# Nanobody swaps against an ABM domain-containing protein

A phenylalanine on a target loop, ringed by aromatic and aliphatic binder side chains, is the most distinctive residue of this site on the ABM domain-containing protein from Saccharomonospora viridis. All structures and effects on binding described here are computed, not measured.

Target sequence: MEIRAIAEMRIKPGVEIATVVECARQISSRAEEQDSATIAHNYYVDANRRLLVAHEHYEDSEAMIAHLNNMDPDVTQTLMSSVEVLSMRIFGKVSDELREMLTDFGSPSSSISSVGFTRR

Starting nanobody: QVQLVESGGGLVQAGGSLRLSCAASGFTFRIHVMAWYRQAPGKEREWVAAIKRNDGSARYADSVKGRFTISRDNAKNTVYLQMNSLKPEDTAVYYCNVVYPFSPNPESDYWGQGTQVTVSA

Predicted structure:
């Protein structure tokens, strides 16, 4: 079952927005190149509100775990030192292992069931 | 509560070796990527090495490739850094941490106290 994630982050005062955008670009580019089971990994920036939003789409829980395990440690640390995570929401059937991984550092909102369809 | 405790640092002559340890608790250690970072006086913290979960595939910063080896023992919730052929420029406080992009409270940052490594000429 596919997994979708939405993470909202505030860019800390004094941090150049360009620094955050470059981190986001590197993360998405690496995922596109190396994480074949990641369906989509997009960032959206609202400069006026200093908000960074990640929209992530994975084939299943194992795909999300694989993405997390393949992230660049330097880029990840730079991004995480530059933002405050405001919320993270997970949609789909999260495996026990992924749930354990996500809850070790916080409890994201999640939806277990879904209704609807995706046309491509 | 997540805790990371680094140890094994010390004073060593150039060309010498040290083995650092990082005891982790408060999270499911075996499923996370662990990394070592270092911070020299007046410089920003920089990444040194990372080890993936399960298979333990390792990656290294160019400045330490061939000299440092990262390893982990999931039964002991411990990550190690074997440092060989040490140089004065390796002098820094060494820290371990988890590589994870969704920490909800960056102000409580999970950094430990670190362990000082000093390499004399």
């Amino acid at each position: 079952m596919e997994i979708r994630a939405i993470a909202e982050m505030r860019i800390k005062p004094g941090v150049e927005i360009a620094t955050v955008v470059e981190c986001a670009r590197q993360i998405s580019s690496r995922a596109e190149e190396q994480d074949s089971a990641t369906i989509a990994h997009n960032y959206y920036v609202d400069a006026n509100r200093r908000l960074l939003v990640a929209h992530e789409h994975y084939e299943d829980s194992e795909a999300m775990i694989a993405h997390l395990n393949n992230m660049d440690p330097d880029v990840t640390q730079t991004l995480m030192s530059s933002v405050e995570v405001l919320s993270m929401r997970i949609f789909g059937k999260v495996s026990d292992e992924l749930r354990e991984m996500l809850t070790d550092f916080g409890s994201p909102s999640s939806s277990i069931s879904s209704v609807g369809f995706t046309r491509r | 509560q997540v805790q990371l405790v680094e140890s094994g640092g010390g004073l060593v002559q150039a060309g010498g070796s040290l083995r650092l340890s990082c005891a982790a608790s408060g999270f499911t250690f075996r499923i996370h990527v662990m990394a070592w970072y270092r911070q020299a006086p007046g410089k920003e913290r920089e990444w040194v090495a990372a080890i993936k979960r399960n298979d333990g595939s390792a990656r290294y910063a160019d400045s330490v490739k061939g000299r440092f080896t990262i390893s982990r023992d999931n039964a002991k919730n411990t990550v190690y850094l074997q440092m060989n052929s040490l140089k004065p420029e390796d002098t820094a406080v060494y820290y371990c941490n988890v590589v994870y992009p969704f920490s909800p409270n960056p102000e409580s940052d999970y950094w430990g106290q670190g362990t000082q490594v000093t390499v004399s000429a």

That residue, target Phe105, meets the binder's CDR1, CDR3 and framework. Nearby, the target offers acidic Glu97, Glu100 and Asp104, polar Asn69 and Asn70, and nonpolar Leu68, Met71 and Pro73. Every swap is in the binder, and each variant is compared with the running best, initially the starting nanobody.

## H32N/R53M

H32N/R53M gives a large predicted loss. In CDR1, His32 lies against target Met101 and Phe105 and hydrogen-bonds to Asp104, while CDR2's Arg53 touches target Asn69 and forms a salt bridge with Glu97. Asparagine lacks the ring and methionine the charge. Either could matter, but the variant cannot be placed reliably, so its contacts are unknown.

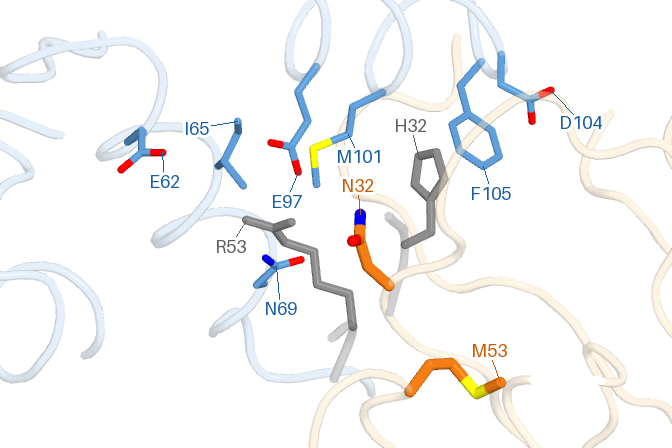
H32N/R53M near target Glu97, Asp104 and Phe105, with old side chains gray, new ones orange and target residues blue. The close-ups each come from a single predicted structure, whose polar contacts are dashed; the text goes by what most predictions agree on, which may be fewer bonds.

## I31V/R59F

The predicted effect of I31V/R59F is negative. In CDR1, the shorter Val31 keeps target Met101 but trades Glu100 for Glu97, and binder Thr28 loses its hydrogen bond to Glu100. In CDR2, Phe59 retains contact with target Pro73 and removes a positive charge near target Arg30. That relief should help, so the disturbed CDR1 contacts are the likelier cost.

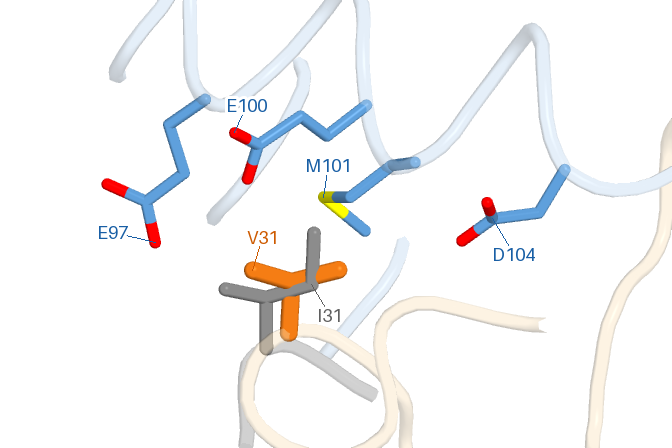
I31V beside target Glu97, Glu100 and Met101.

## Y100K/P101V

With Y100K/P101V, the predicted loss is large. These CDR3 positions cover nonpolar surface: Tyr100 rests on target Leu102 and Phe105, and Pro101 on target Leu68 and Met71. No dependable model of the complex emerges. Lysine may bring charge into a greasy patch, and valine may loosen a loop that proline holds in shape.

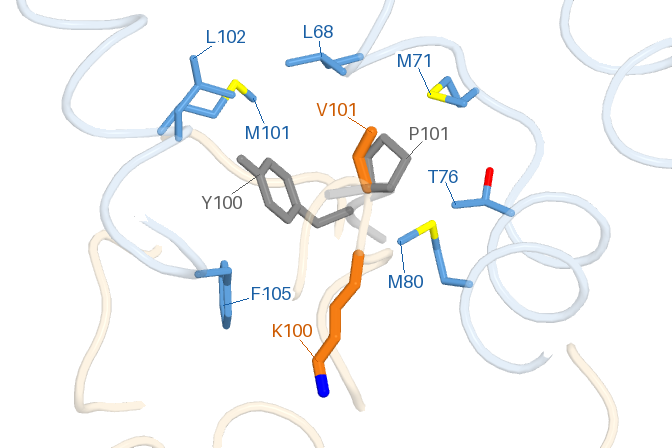
Y100K/P101V among target Leu68, Met71, Leu102 and Phe105.

## T28K/Y100N

T28K/Y100N has a strongly negative predicted effect. Thr28 in CDR1 hydrogen-bonds to target Glu100 and makes a backbone hydrogen bond with Asp104. Lysine complements their charge but may not reproduce threonine's short-range geometry, while Asn100 gives up the binder's aromatic ring beside target Phe105. The variant's placement is too uncertain to check either idea.

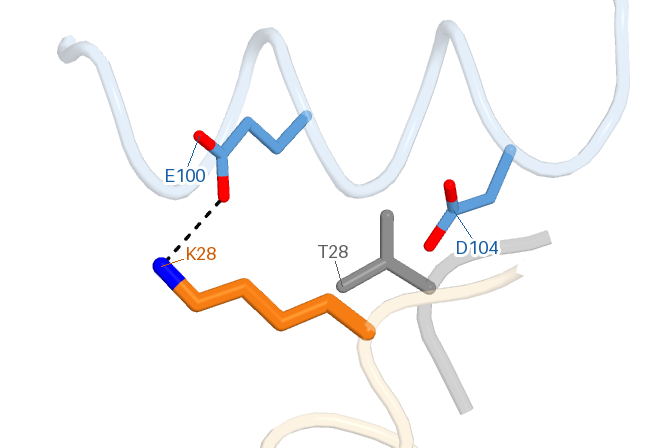
T28K next to target Glu100 and Asp104.

## H32G/R53M

A large predicted loss follows H32G/R53M. Glycine removes the side chain that reaches target Asp104 and Phe105, and methionine cannot form the salt bridge to target Glu97. There is no trustworthy bound structure to show what takes their place.

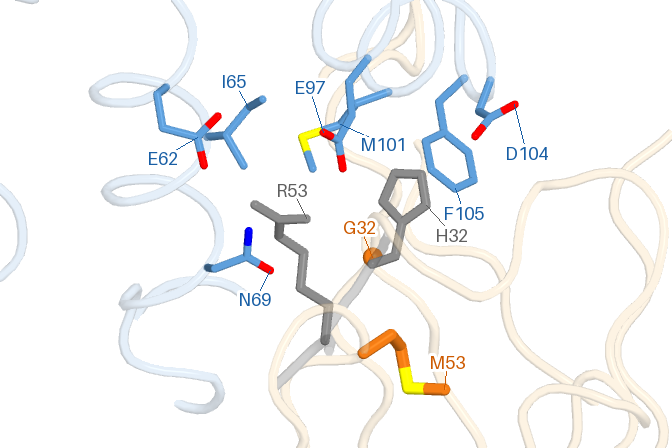
H32G/R53M laid onto the earlier design's pose, near target Glu97, Asp104 and Phe105.

## T28K/R53M

For T28K/R53M, the predicted effect is strongly negative. The swaps replace the binder's partners for target Glu100 and Glu97, and the binding mode becomes uncertain. Binder His32 and Tyr100 are intact, suggesting that those rings cannot secure the interface without the polar contacts along this acidic helix.

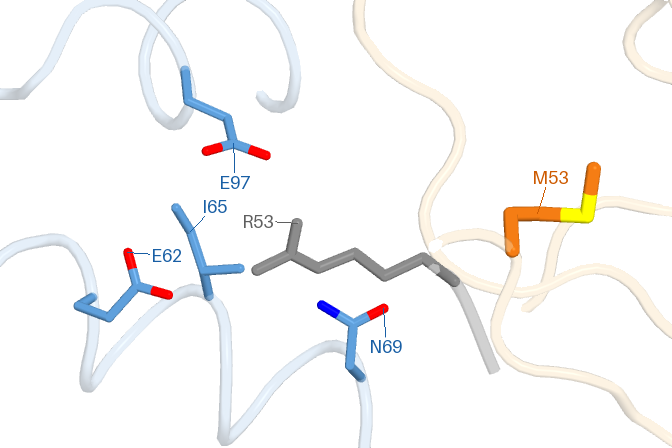
R53M superimposed on the earlier design's pose, with target Ile65, Asn69 and Glu97.

## H32P/Y100N

H32P/Y100N produces a large predicted loss. Both original rings touch target Phe105, and neither replacement is aromatic. Proline also cannot supply histidine's hydrogen bond to target Asp104 and may bend CDR1, though no reliable structure is available to confirm this.

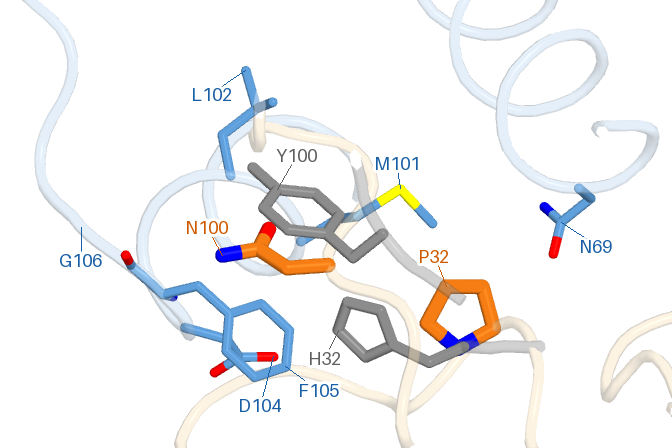
H32P/Y100N overlaid on the earlier design's pose, beside target Leu102, Asp104 and Phe105.

## K52L/Y100F

K52L/Y100F comes out as a predicted loss. Lys52 in CDR2 leans on target Asn69 and hydrogen-bonds to Asn70, whereas nonpolar leucine only grazes Asn69. Binder Phe100, lacking tyrosine's hydroxyl, moves from target Leu102 and Phe105 to Leu68, Met71, Thr76 and Met80. Binder Pro101 shifts the opposite way, onto Phe105, and binder Phe102 leaves target Ala7. Keeping a ring thus does not guarantee the CDR3 arrangement, although the lost CDR2 bond could equally explain the result.

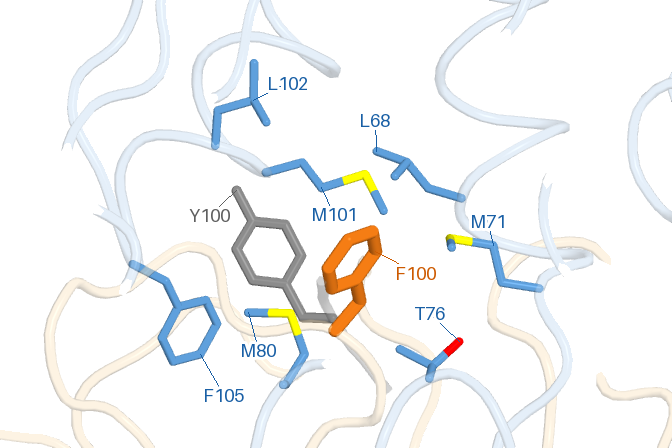
Y100F amid target Leu68, Met71, Met80 and Phe105.

## S103H/P104T

S103H/P104T gives a predicted gain and becomes the running best. In CDR3, Ser103 hardly reaches the target, while the larger histidine settles against target Met80 and Phe105. Pro104 rests on target Phe105 and Gly106; threonine instead contacts Val85 and forms a backbone-to-backbone hydrogen bond with Phe105. Histidine plausibly fills spare room, and replacing proline frees a backbone NH for bonding, but their shares cannot be separated.

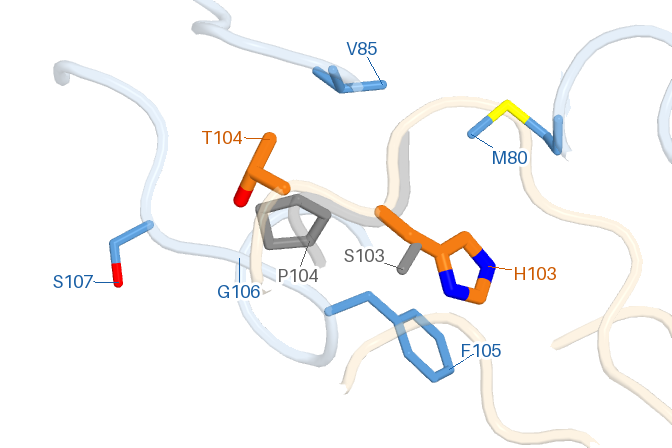
S103H/P104T with target Met80, Val85, Phe105 and Gly106.

## V33A/Y100H

The predicted effect of V33A/Y100H is negative. Like valine, Ala33 in CDR1 touches target Asn69, and it adds a backbone hydrogen bond there. The smaller, more polar His100 keeps target Phe105 but loses Leu102. Binder Tyr37, Val99 and Phe102 also lose contacts with target Pro73, Thr76 and Ala7, respectively. These losses apparently outweigh the new bond and added packing on target Glu97 and Asn70.

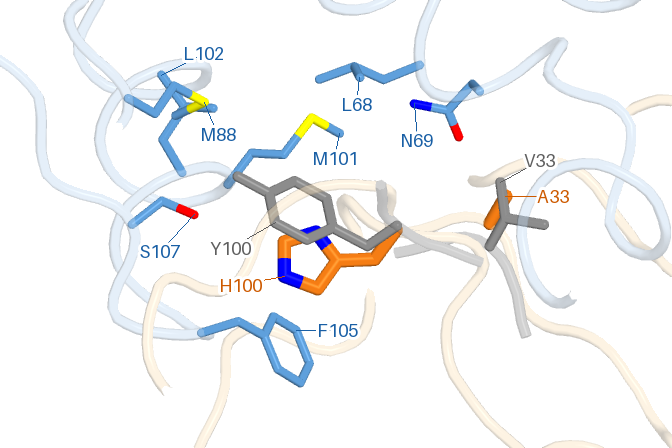
V33A/Y100H near target Asn69, Leu102 and Phe105.

## H32T/R53M

H32T/R53M brings a large predicted loss. Threonine can hydrogen-bond but is probably too short to span target Met101, Asp104 and Phe105 as histidine does. Methionine again removes the charge facing target Glu97. With the complex unresolved, neither swap can be singled out.

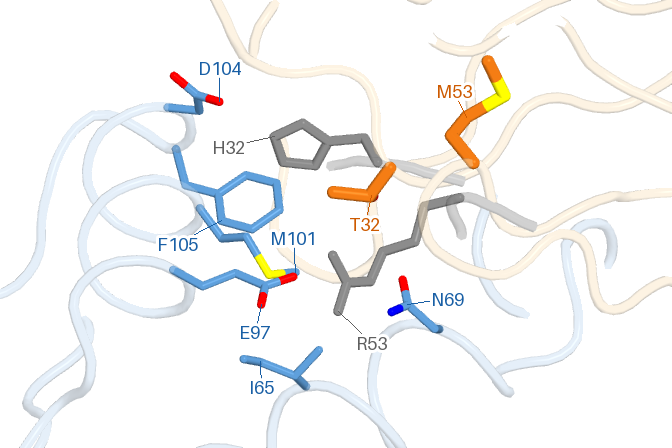
H32T/R53M alongside target Glu97, Met101, Asp104 and Phe105.

## F27Q/P101A

For F27Q/P101A, the predicted loss is large. Phe27 in CDR1 covers target Asp104 and Phe105, a job that flexible, polar glutamine probably does poorly. Alanine offers target Leu68 and Met71 less surface and rigidity than proline. The new contacts cannot be modelled with confidence.

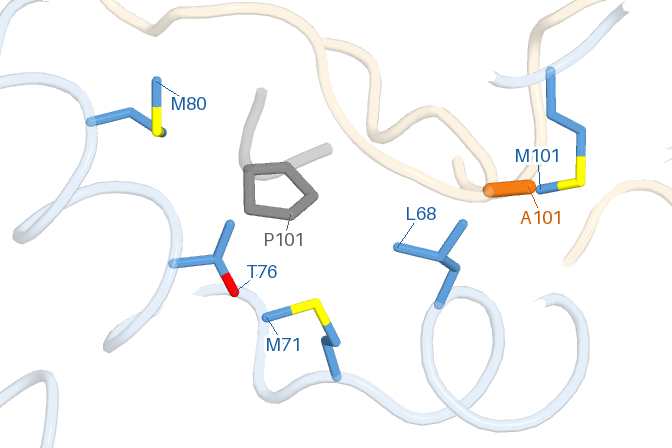
P101A laid onto the earlier design's pose, by target Leu68 and Met71.

## R59P/Y110L

R59P/Y110L has a positive predicted effect, and both swaps join the running best. Arg59 touches target Pro73 and hydrogen-bonds to the Met71 backbone, but sits near the like-charged target Arg30. Proline makes no lasting target contact. In CDR3, Tyr110 lies against target Phe105, which leucine merely brushes. Packing does not explain the gain; relief of charge repulsion might, although the earlier variant with Phe59 also removes that charge and shows a predicted loss.

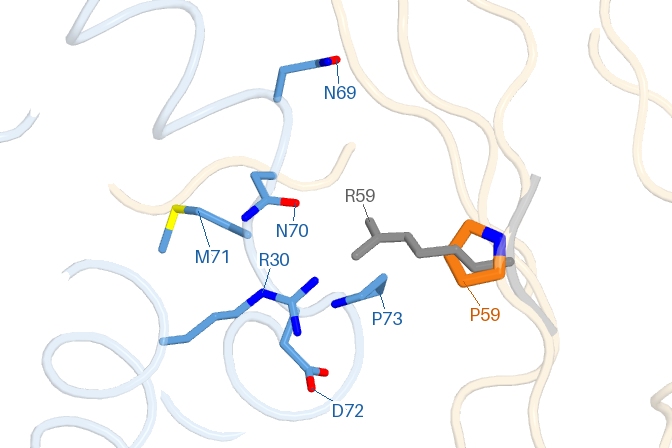
R59P near target Arg30, Met71 and Pro73.

## H32T/Y100N

A large predicted loss accompanies H32T/Y100N. Small polar side chains replace the rings that cover target Met101, Leu102 and Phe105, and no convincing bound arrangement remains. The swaps carried forward apparently cannot compensate.

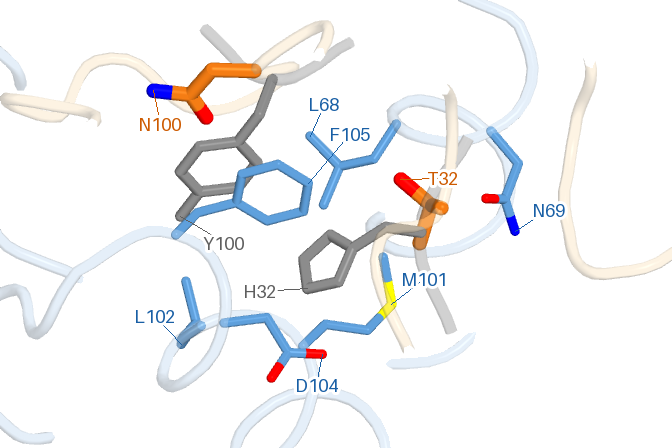
H32T/Y100N beside target Met101, Leu102, Asp104 and Phe105.

## A35I/T104Y

The predicted effect of A35I/T104Y is strongly negative. Ala35, at the end of CDR1, only skims target Pro73, while Thr104 contacts target Val85 and bonds to the Phe105 backbone through both main chain and side chain. Isoleucine may crowd its surroundings, and tyrosine's hydroxyl probably lies too far out to replace threonine's. Without a reliable placement, both explanations are tentative.

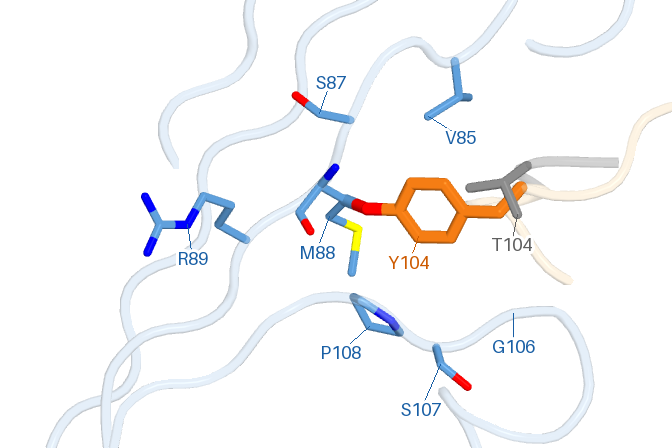
T104Y among target Val85, Met88 and Gly106.

## The overall best design

The best design carries R59P/S103H/P104T/Y110L, with a large predicted gain over the start and a confidently modelled interface.

Final sequence: QVQLVESGGGLVQAGGSLRLSCAASGFTFRIHVMAWYRQAPGKEREWVAAIKRNDGSAPYADSVKGRFTISRDNAKNTVYLQMNSLKPEDTAVYYCNVVYPFHTNPESDLWGQGTQVTVSA

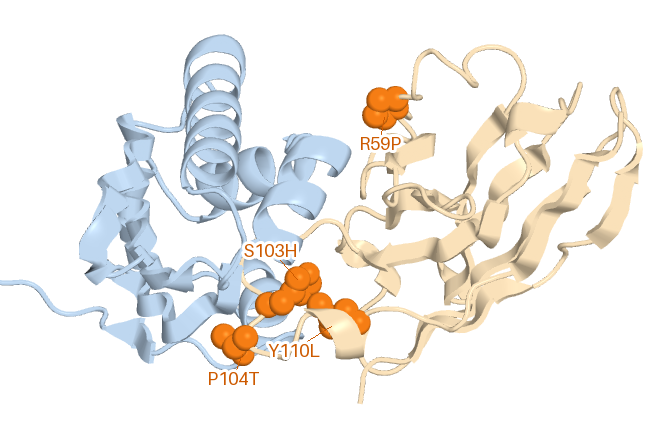
The whole final complex, with the target pale blue, the binder pale orange and side chains that differ from the start as orange spheres.

## What this target wants

The predictions favor rings around target Phe105, supplied by binder Phe27, His32, Tyr100 and His103, with a compact hydrogen-bonding residue such as Thr104 along its backbone. Binder Pro101 and Phe102 cover the adjoining nonpolar surface, and framework Tyr37 and Trp47 hold target Pro73. They also favor keeping specific polar partners: binder Thr28 for target Glu100, His32 for Asp104, Lys52 for Asn70 and Arg53 for Glu97. Binder positions 59 and 110 tolerate reduced contact, and a neutral residue may suit the spot near target Arg30.

Because the swaps come in pairs, each single-position preference is an inference. On that basis, the predictions argue against stripping rings from binder positions 27, 32 and 100, neutralizing Arg53, replacing Pro101, or adding bulk at positions 35 and 104 together.